# Editing a minibinder against an alpha/beta hydrolase

The surface this minibinder covers on its target, an alpha/beta hydrolase from Bacteria candidate phyla, centers on an exposed beta strand. The strand is largely hydrophobic, with acidic residues at one end, a polar loop at the other and helices on either side.

Target sequence: MKFVILHGTKATPEDNWFPWLAYELEKIDHQTIRPQLPTPEGQTPENWVRGIEEAVANVGGPDEETVFVAHSMSPLAVCLYLEKLNRKVRAAFFIAGFAKKVGKDEIKKLNAPFVAINPNWSKVRANCPDIICFIGDDDPYVPMEIAQDFANKCGAEELIIITNGGHLSATAGFTKFPQLLEKIKAKFNI

Starting binder: EEEEAFRGLIGGLRVVILVDRPISEEEMRRLYEEAKERARRDGVDDDDEEEIFRRFRRELRRALNR

In silico complex, binder last:
């Protein structure tokens, strides 16, 4: 399979658990790609969707072997990408995702253009019927109600709540994310 | 390491809670019933699954962080 691993606002592909997950999946003979999406400079829905399109094309997708793993603002950006497709992808894992305003100051401003767009959720679900969401019970930016709202909108099969998970980021101790890898392995029997 | 402390439907959404230490089914049930009873005393409808679940998660978190 081909795993497209996507960072969030003001992050890089080298942050958090992204390189660890890529290494673990490549160890079991799967492709990964970790594009740099423009942030904070040039952070727009159009630029991020284009970055996702390019990353997916570079691994020979979109197809039934294409899997998204997206953190923070990238889950909604993936939904904006998915609604435009005319075919199905394999699955998506959305980590601390949201479709409503969250955060404060510069982060809230950078995310505002994304959350102002309401995707065609029925197209999102049709093009990616297999979605699993993760949220930290104490996420300092994404309230549980907003995480549940996002999971409902994208048609997630499950919302997995990590007690004391924070933003599921390096700041919360997530430089590895074994619960995510275990769920991926179980989902695909790999 | 990680254990599944809860699995159920909340407003039609399948929800799973993972915890970083063991907690018994009996303790889980007790925490849930306490949250439900406290909600009832505050005038929350027994049908308000979201508010009862919010209170339950708070109690679970306190229990795990002691």
């Amino acid at each position: 399979m081909k795993f497209v691993i996507l960072h969030g606002t003001k992050a890089t592909p080298e942050d958090n658990w992204f390189p660890w997950l890529a290494y673990e999946l490549e160890k079991i003979d799967h492709q990964t790609i970790r594009p740099q999406l423009p942030t904070p400079e040039g952070q727009t829905p159009e630029n991020w969707v284009r970055g996702i399109e390019e990353a997916v094309a570079n691994v020979g997708g979109p197809d039934e072997e294409t899997v998204f793993v997206a953190h923070s603002m990238s889950p909604l950006a993936v939904c904006l990408y998915l609604e435009k497709l005319n075919r199905k992808v394999r699955a998506a894992f959305f980590i601390a995702g949201f479709a409503k305003k969250v955060g404060k100051d510069e982060i809230k401003k950078l995310n505002a253009p994304f959350v102002a767009i309401n995707p065609n959720w029925s197209k999102v679900r049709a093009n990616c019927p297999d979605i699993i969401c993760f949220i930290g019970d104490d996420d300092p930016y994404v309230p549980m109600e907003i995480a549940q709202d996002f999971a409902n909108k994208c048609g997630a099969e499950e919302l997995i709540i990590i007690t004391n998970g924070g933003h599921l980021s390096a700041t919360a101790g997530f430089t590895k994310f074994p619960q995510l890898l275990e769920k991926i392995k179980a989902k695909f029997n790999i | 390491e990680e254990e599944e402390a809860f699995r159920g439907l909340i407003g039609g959404l399948r929800v799973v809670i993972l915890v970083d230490r063991p907690i018994s089914e009996e303790e889980m049930r007790r925490l849930y019933e306490e949250a439900k009873e406290r909600a009832r005393r505050d005038g929350v409808d027994d049908d308000d699954e979201e508010e009862i679940f919010r209170r339950f998660r708070r109690e679970l978190r306190r229990a795990l962080n002691r």

All structures and outcomes here are computed rather than measured.

The 66-residue binder lays its second strand along the target's, with Arg14, Val16 and Leu18 making backbone hydrogen bonds to the target stretch from Leu159 to Thr163. Its second helix lies alongside. Each variant is built on the best design so far, called the parent sequence, and compared with it.

## N65D

The binder is altered by N65D, and its predicted grip stays about as it was. Asn65, on the second helix, hydrogen-bonds to target Asn164, while aspartate finds no lasting partner. Binder Arg61 also loses its salt bridge to target Asp138, so both links seem dispensable here. The edit is not kept.

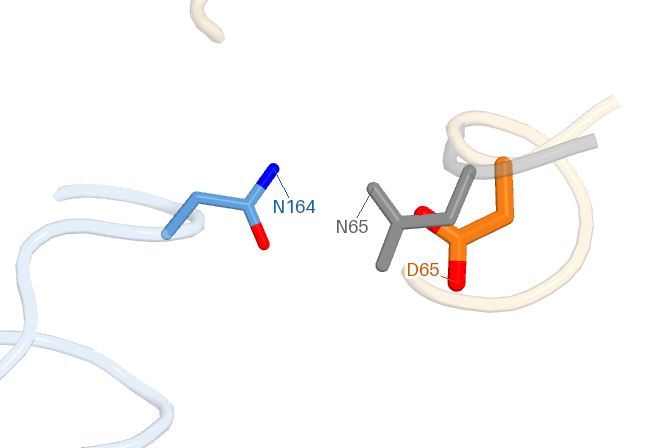
N65D beside target Asn164, with the old side chain in gray, the new one in orange and target residues in blue. Throughout, dashed lines are the polar contacts of just the one model drawn; a bond that most other predictions lack is treated as absent in the text.

## R7H and V15M

This variant's modelled grip is no tighter or looser than before. On the binder's first strand, His7 gives up arginine's salt bridge to target Glu158. On the second, Met15 rests against target Gln148 and Leu159, whereas valine touched Ile161. The changes may offset each other or each matter little, and neither is kept.

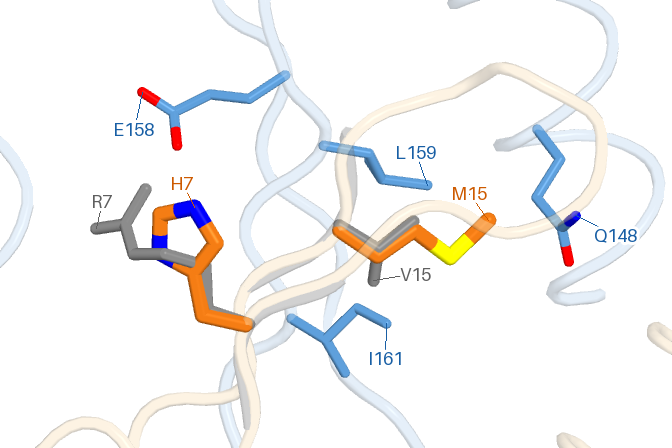
R7H and V15M with target Gln148, Glu158, Leu159 and Ile161.

## E50L and F53V

Applied to the parent sequence, E50L and F53V are predicted to disfavor binding. Both sit on the second helix. Glu50 hydrogen-bonds to target Gln148, which the nonpolar leucine only grazes, and the short Val53 loses phenylalanine's contact with target Ile161. This variant alone cannot separate their effects, and the pair is dropped.

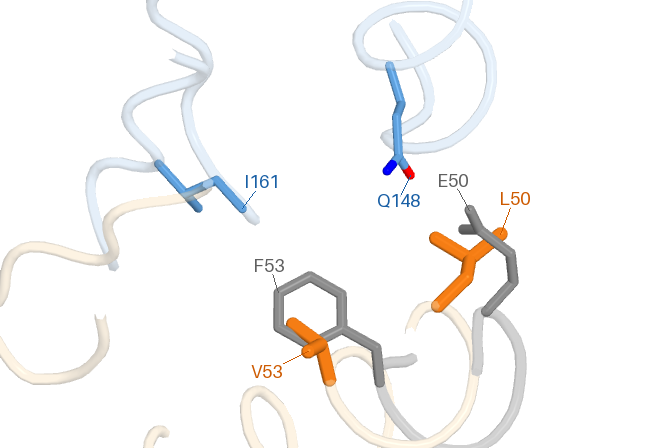
E50L and F53V with target Gln148 and Ile161.

## V16W

The V16W substitution reduces predicted affinity. Tryptophan keeps valine's backbone pairing with target Leu159 and Ile161, adds packing against Glu158 and Ile160, and hydrogen-bonds to Glu158. Meanwhile, binder Arg7 loses its salt bridge to that glutamate, and binder Leu13 leaves target Gln148. The bulky ring may cost its neighbors more than it contributes, and valine stays.

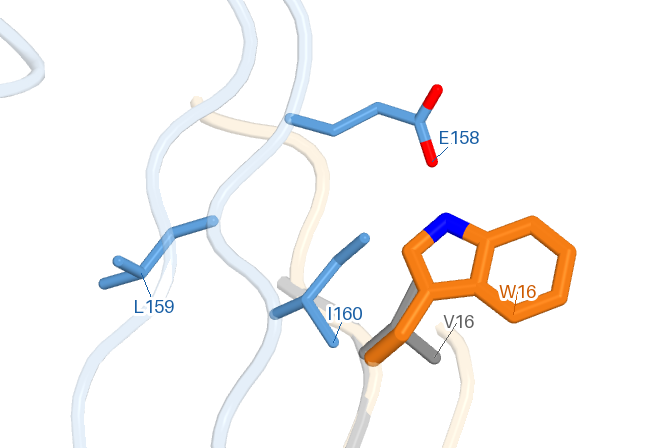
V16W with target Glu158, Leu159 and Ile160.

## E1S and E3M

The binder is altered by E1S and E3M, and its predicted grip tightens. Neither glutamate in this N-terminal loop holds a steady contact. Ser1 now hydrogen-bonds to target Glu182, while Met3 remains free of the target. The new bond may help, as may shedding negative charge near an acidic surface, but neither edit is tested alone. Both enter the parent sequence.

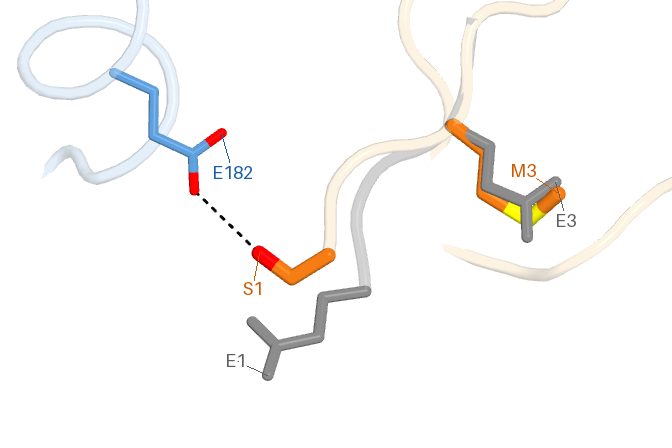
E1S and E3M with target Glu182.

## G11N and R66A

With G11N and R66A, the computed grip is much the same as before. Both are loop positions that make no lasting contact with the target before or after, which probably explains the indifference. The parent sequence stands.

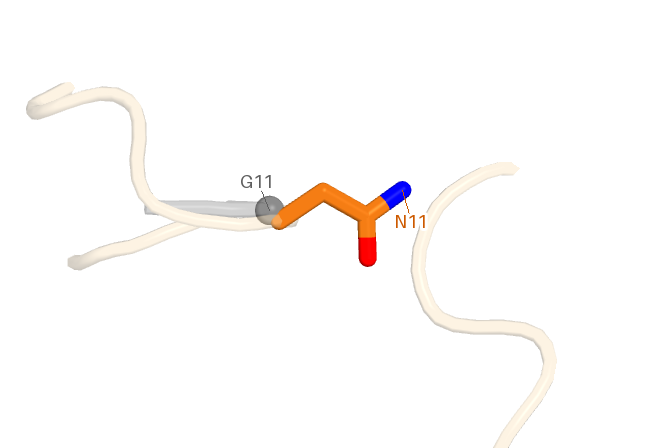
G11N, with no target residue near enough to draw.

## K36R

Applied to the parent sequence, K36R is predicted to be binding-neutral. It swaps one positive side chain for another on the first helix, and neither engages the target. The edit is not carried forward.

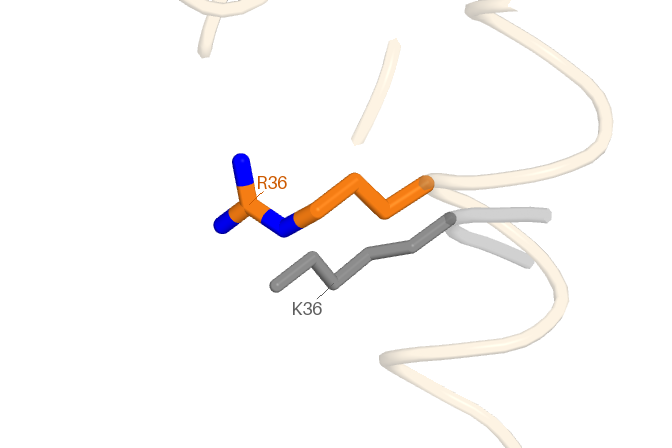
K36R, with no target residue close enough to show.

## A5P

The A5P substitution leaves expected affinity about level. Neither residue at this first-strand position holds on to the target, but contacts shift elsewhere. Binder Asp20 gains hydrogen bonds to target Thr163 and Asn164, while binder Arg7 and Asn65 lose their links to target Glu158 and Asn164, respectively. Gains and losses may cancel, and alanine stays.

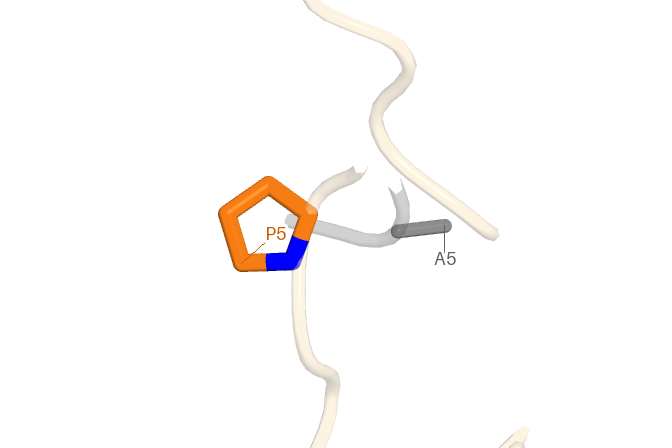
A5P, with no target residue within drawing range.

## F53V

The binder is altered by F53V alone, and its predicted grip tightens greatly. Valine again gives up the ring's contact with target Ile161, and binder Leu13 leaves target Gln148. However, binder Asp20 now packs against target Thr163 and hydrogen-bonds to it through both backbone and side chain.

A smaller residue on the helix may let the binder settle better against the target's polar loop, though similar Asp20 bonds bring no net gain with A5P, so contacts explain this only partly. The result also points to E50L as the likely burden in the earlier pair, although that variant has a different N-terminus. F53V joins the parent sequence.

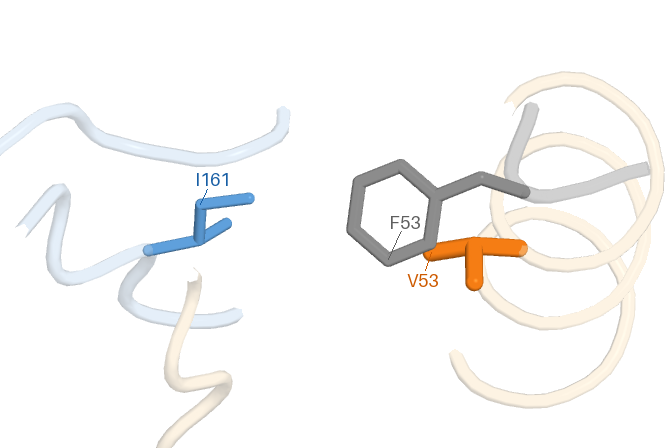
F53V with target Ile161.

## E2Q and L13Q

This variant's modelled grip is far looser than before. Gln2 loses glutamate's packing against target Gln179. On the pairing strand, Leu13 sits against target Ala151 and Leu159; glutamine keeps Leu159 but trades Ala151 for a hydrogen bond to the backbone of target Ala156. Binder Arg14 also loses its salt bridge to target Glu157. A polar amide probably suits this hydrophobic patch poorly, though either edit could be responsible. Both are discarded.

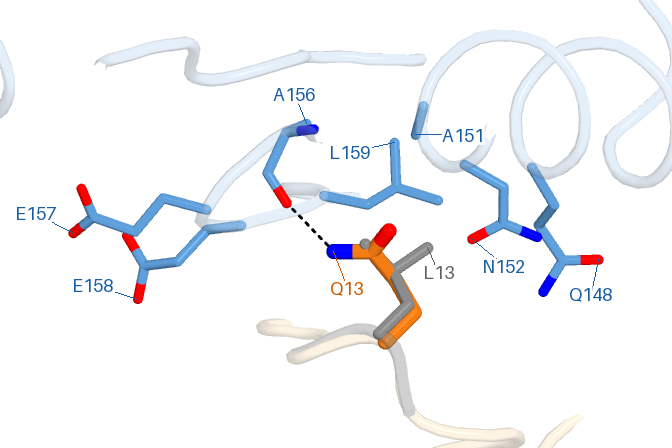
L13Q among target residues including Ala151, Ala156 and Leu159.

## D20N and N65H

Applied to the parent sequence, D20N and N65H strongly disfavor predicted binding. Asp20, in the loop after the pairing strand, hydrogen-bonds to target Thr163 and Asn164. Asparagine retains the backbone bond to Thr163 but turns toward target Ile162 and Gln179. His65 merely brushes target Asn164, losing the hydrogen bond there. Loosening the hold on this loop from both positions plausibly explains the drop, and neither edit is kept.

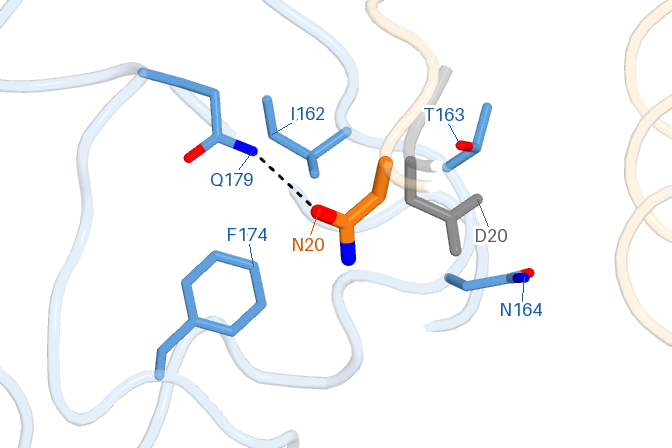
D20N with target Ile162, Thr163, Asn164, Phe174 and Gln179.

## R57W

The R57W substitution sharply reduces computed affinity. From the second helix, Arg57 forms a salt bridge with target Asp137 and leans on Met144. Tryptophan still reaches both, hydrogen-bonding to Asp137, and adds target Ile161, but it carries no charge. Binder Asp20 also loses part of its hold on target Thr163. Extra packing apparently cannot repay these losses, so arginine stays.

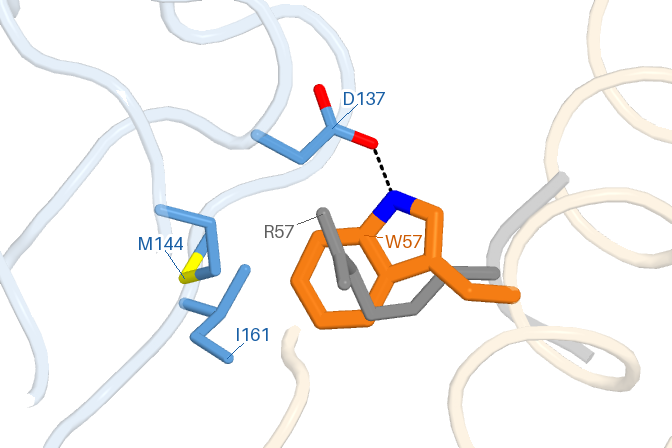
R57W with target Asp137, Met144 and Ile161.

## V19D

The binder is altered by V19D, and its predicted grip is greatly loosened. Val19, just past the pairing strand, only skims target Thr163. The variant cannot be placed reliably on the target, so contacts offer no explanation. A new negative charge beside binder Asp20 might disturb the loop. The edit is dropped.

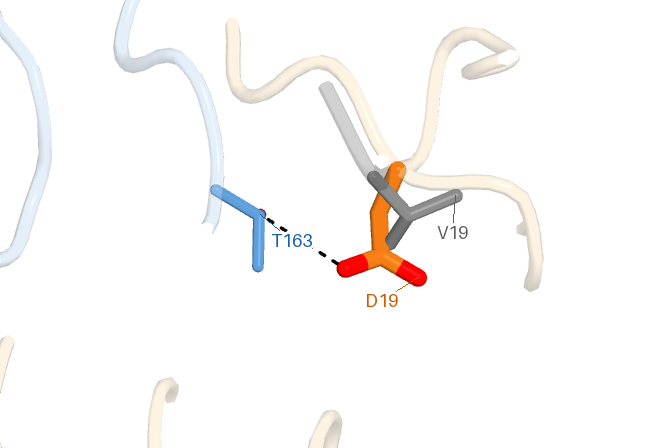
V19D with target Thr163.

## R14N

The R14N variant's expected grip is much looser than before. In the parent sequence, Arg14 forms salt bridges with target Glu157 and Glu158. The shorter, neutral asparagine preserves backbone pairing with target Leu159 and bonds to the backbone of Glu157, but the bridges vanish. Binder Asp20 also lets go of target Thr163. Positive charge and reach appear to matter here, and arginine stays.

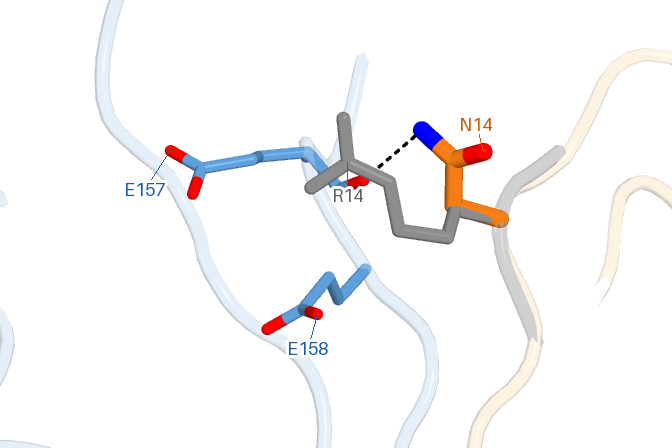
R14N with target Glu157 and Glu158.

## R14D and V15A

Applied to the parent sequence, R14D and V15A are predicted to disfavor binding heavily. No dependable bound arrangement emerges, so any explanation rests on the old contacts. Asp14 would bring negative charge toward target Glu157 and Glu158, and Ala15 would offer target Ile161 less surface than valine does. Neither edit is kept.

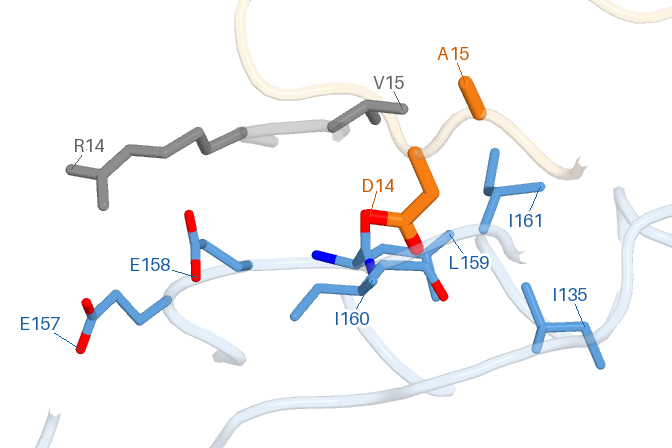
R14D and V15A laid onto the parent sequence's pose, with target Ile135 and Glu157 through Ile161.

## The final design

The best design carries E1S, E3M and F53V. It is predicted to bind far better than the starting binder, and its interface is modelled with confidence.

Final binder: SEMEAFRGLIGGLRVVILVDRPISEEEMRRLYEEAKERARRDGVDDDDEEEIVRRFRRELRRALNR

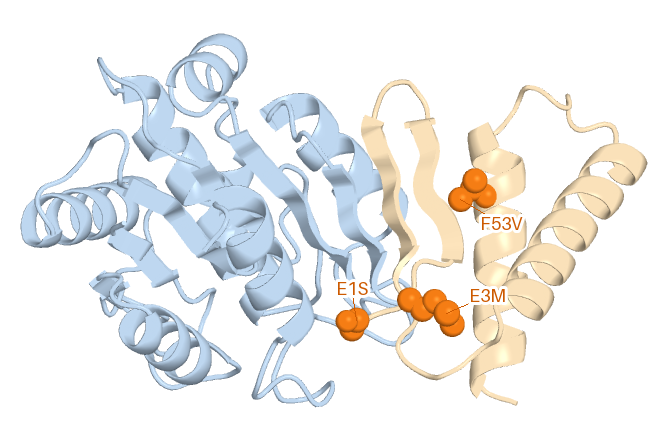
The whole final complex, with the target in pale blue, the binder in pale orange and side chains that differ from the start as orange spheres.

## What this target wants

The predictions favor a binder strand that pairs with the target's exposed strand and covers it with modest hydrophobic side chains: Leu13 against target Ala151 and Leu159, Val15 and Ile17 against target Ile161, and Leu18 against target Ile160.

Around that core, they favor long, positive side chains facing acids, with Arg14 at target Glu157 and Glu158 and Arg57 at target Asp137. Binder Asp20 supplies hydrogen bonds to target Thr163 and Asn164. Valine is preferred to phenylalanine at binder position 53, and the less acidic Ser1 and Met3 are favored as a pair.

The predictions argue against tryptophan at binder positions 16 and 57, aspartate at 19 and loss of the charge at 14. More tentatively, since these edits come paired, they discourage a polar residue at 13, asparagine at 20 and leucine at 50. Added packing seems a poor trade here when it displaces a salt bridge.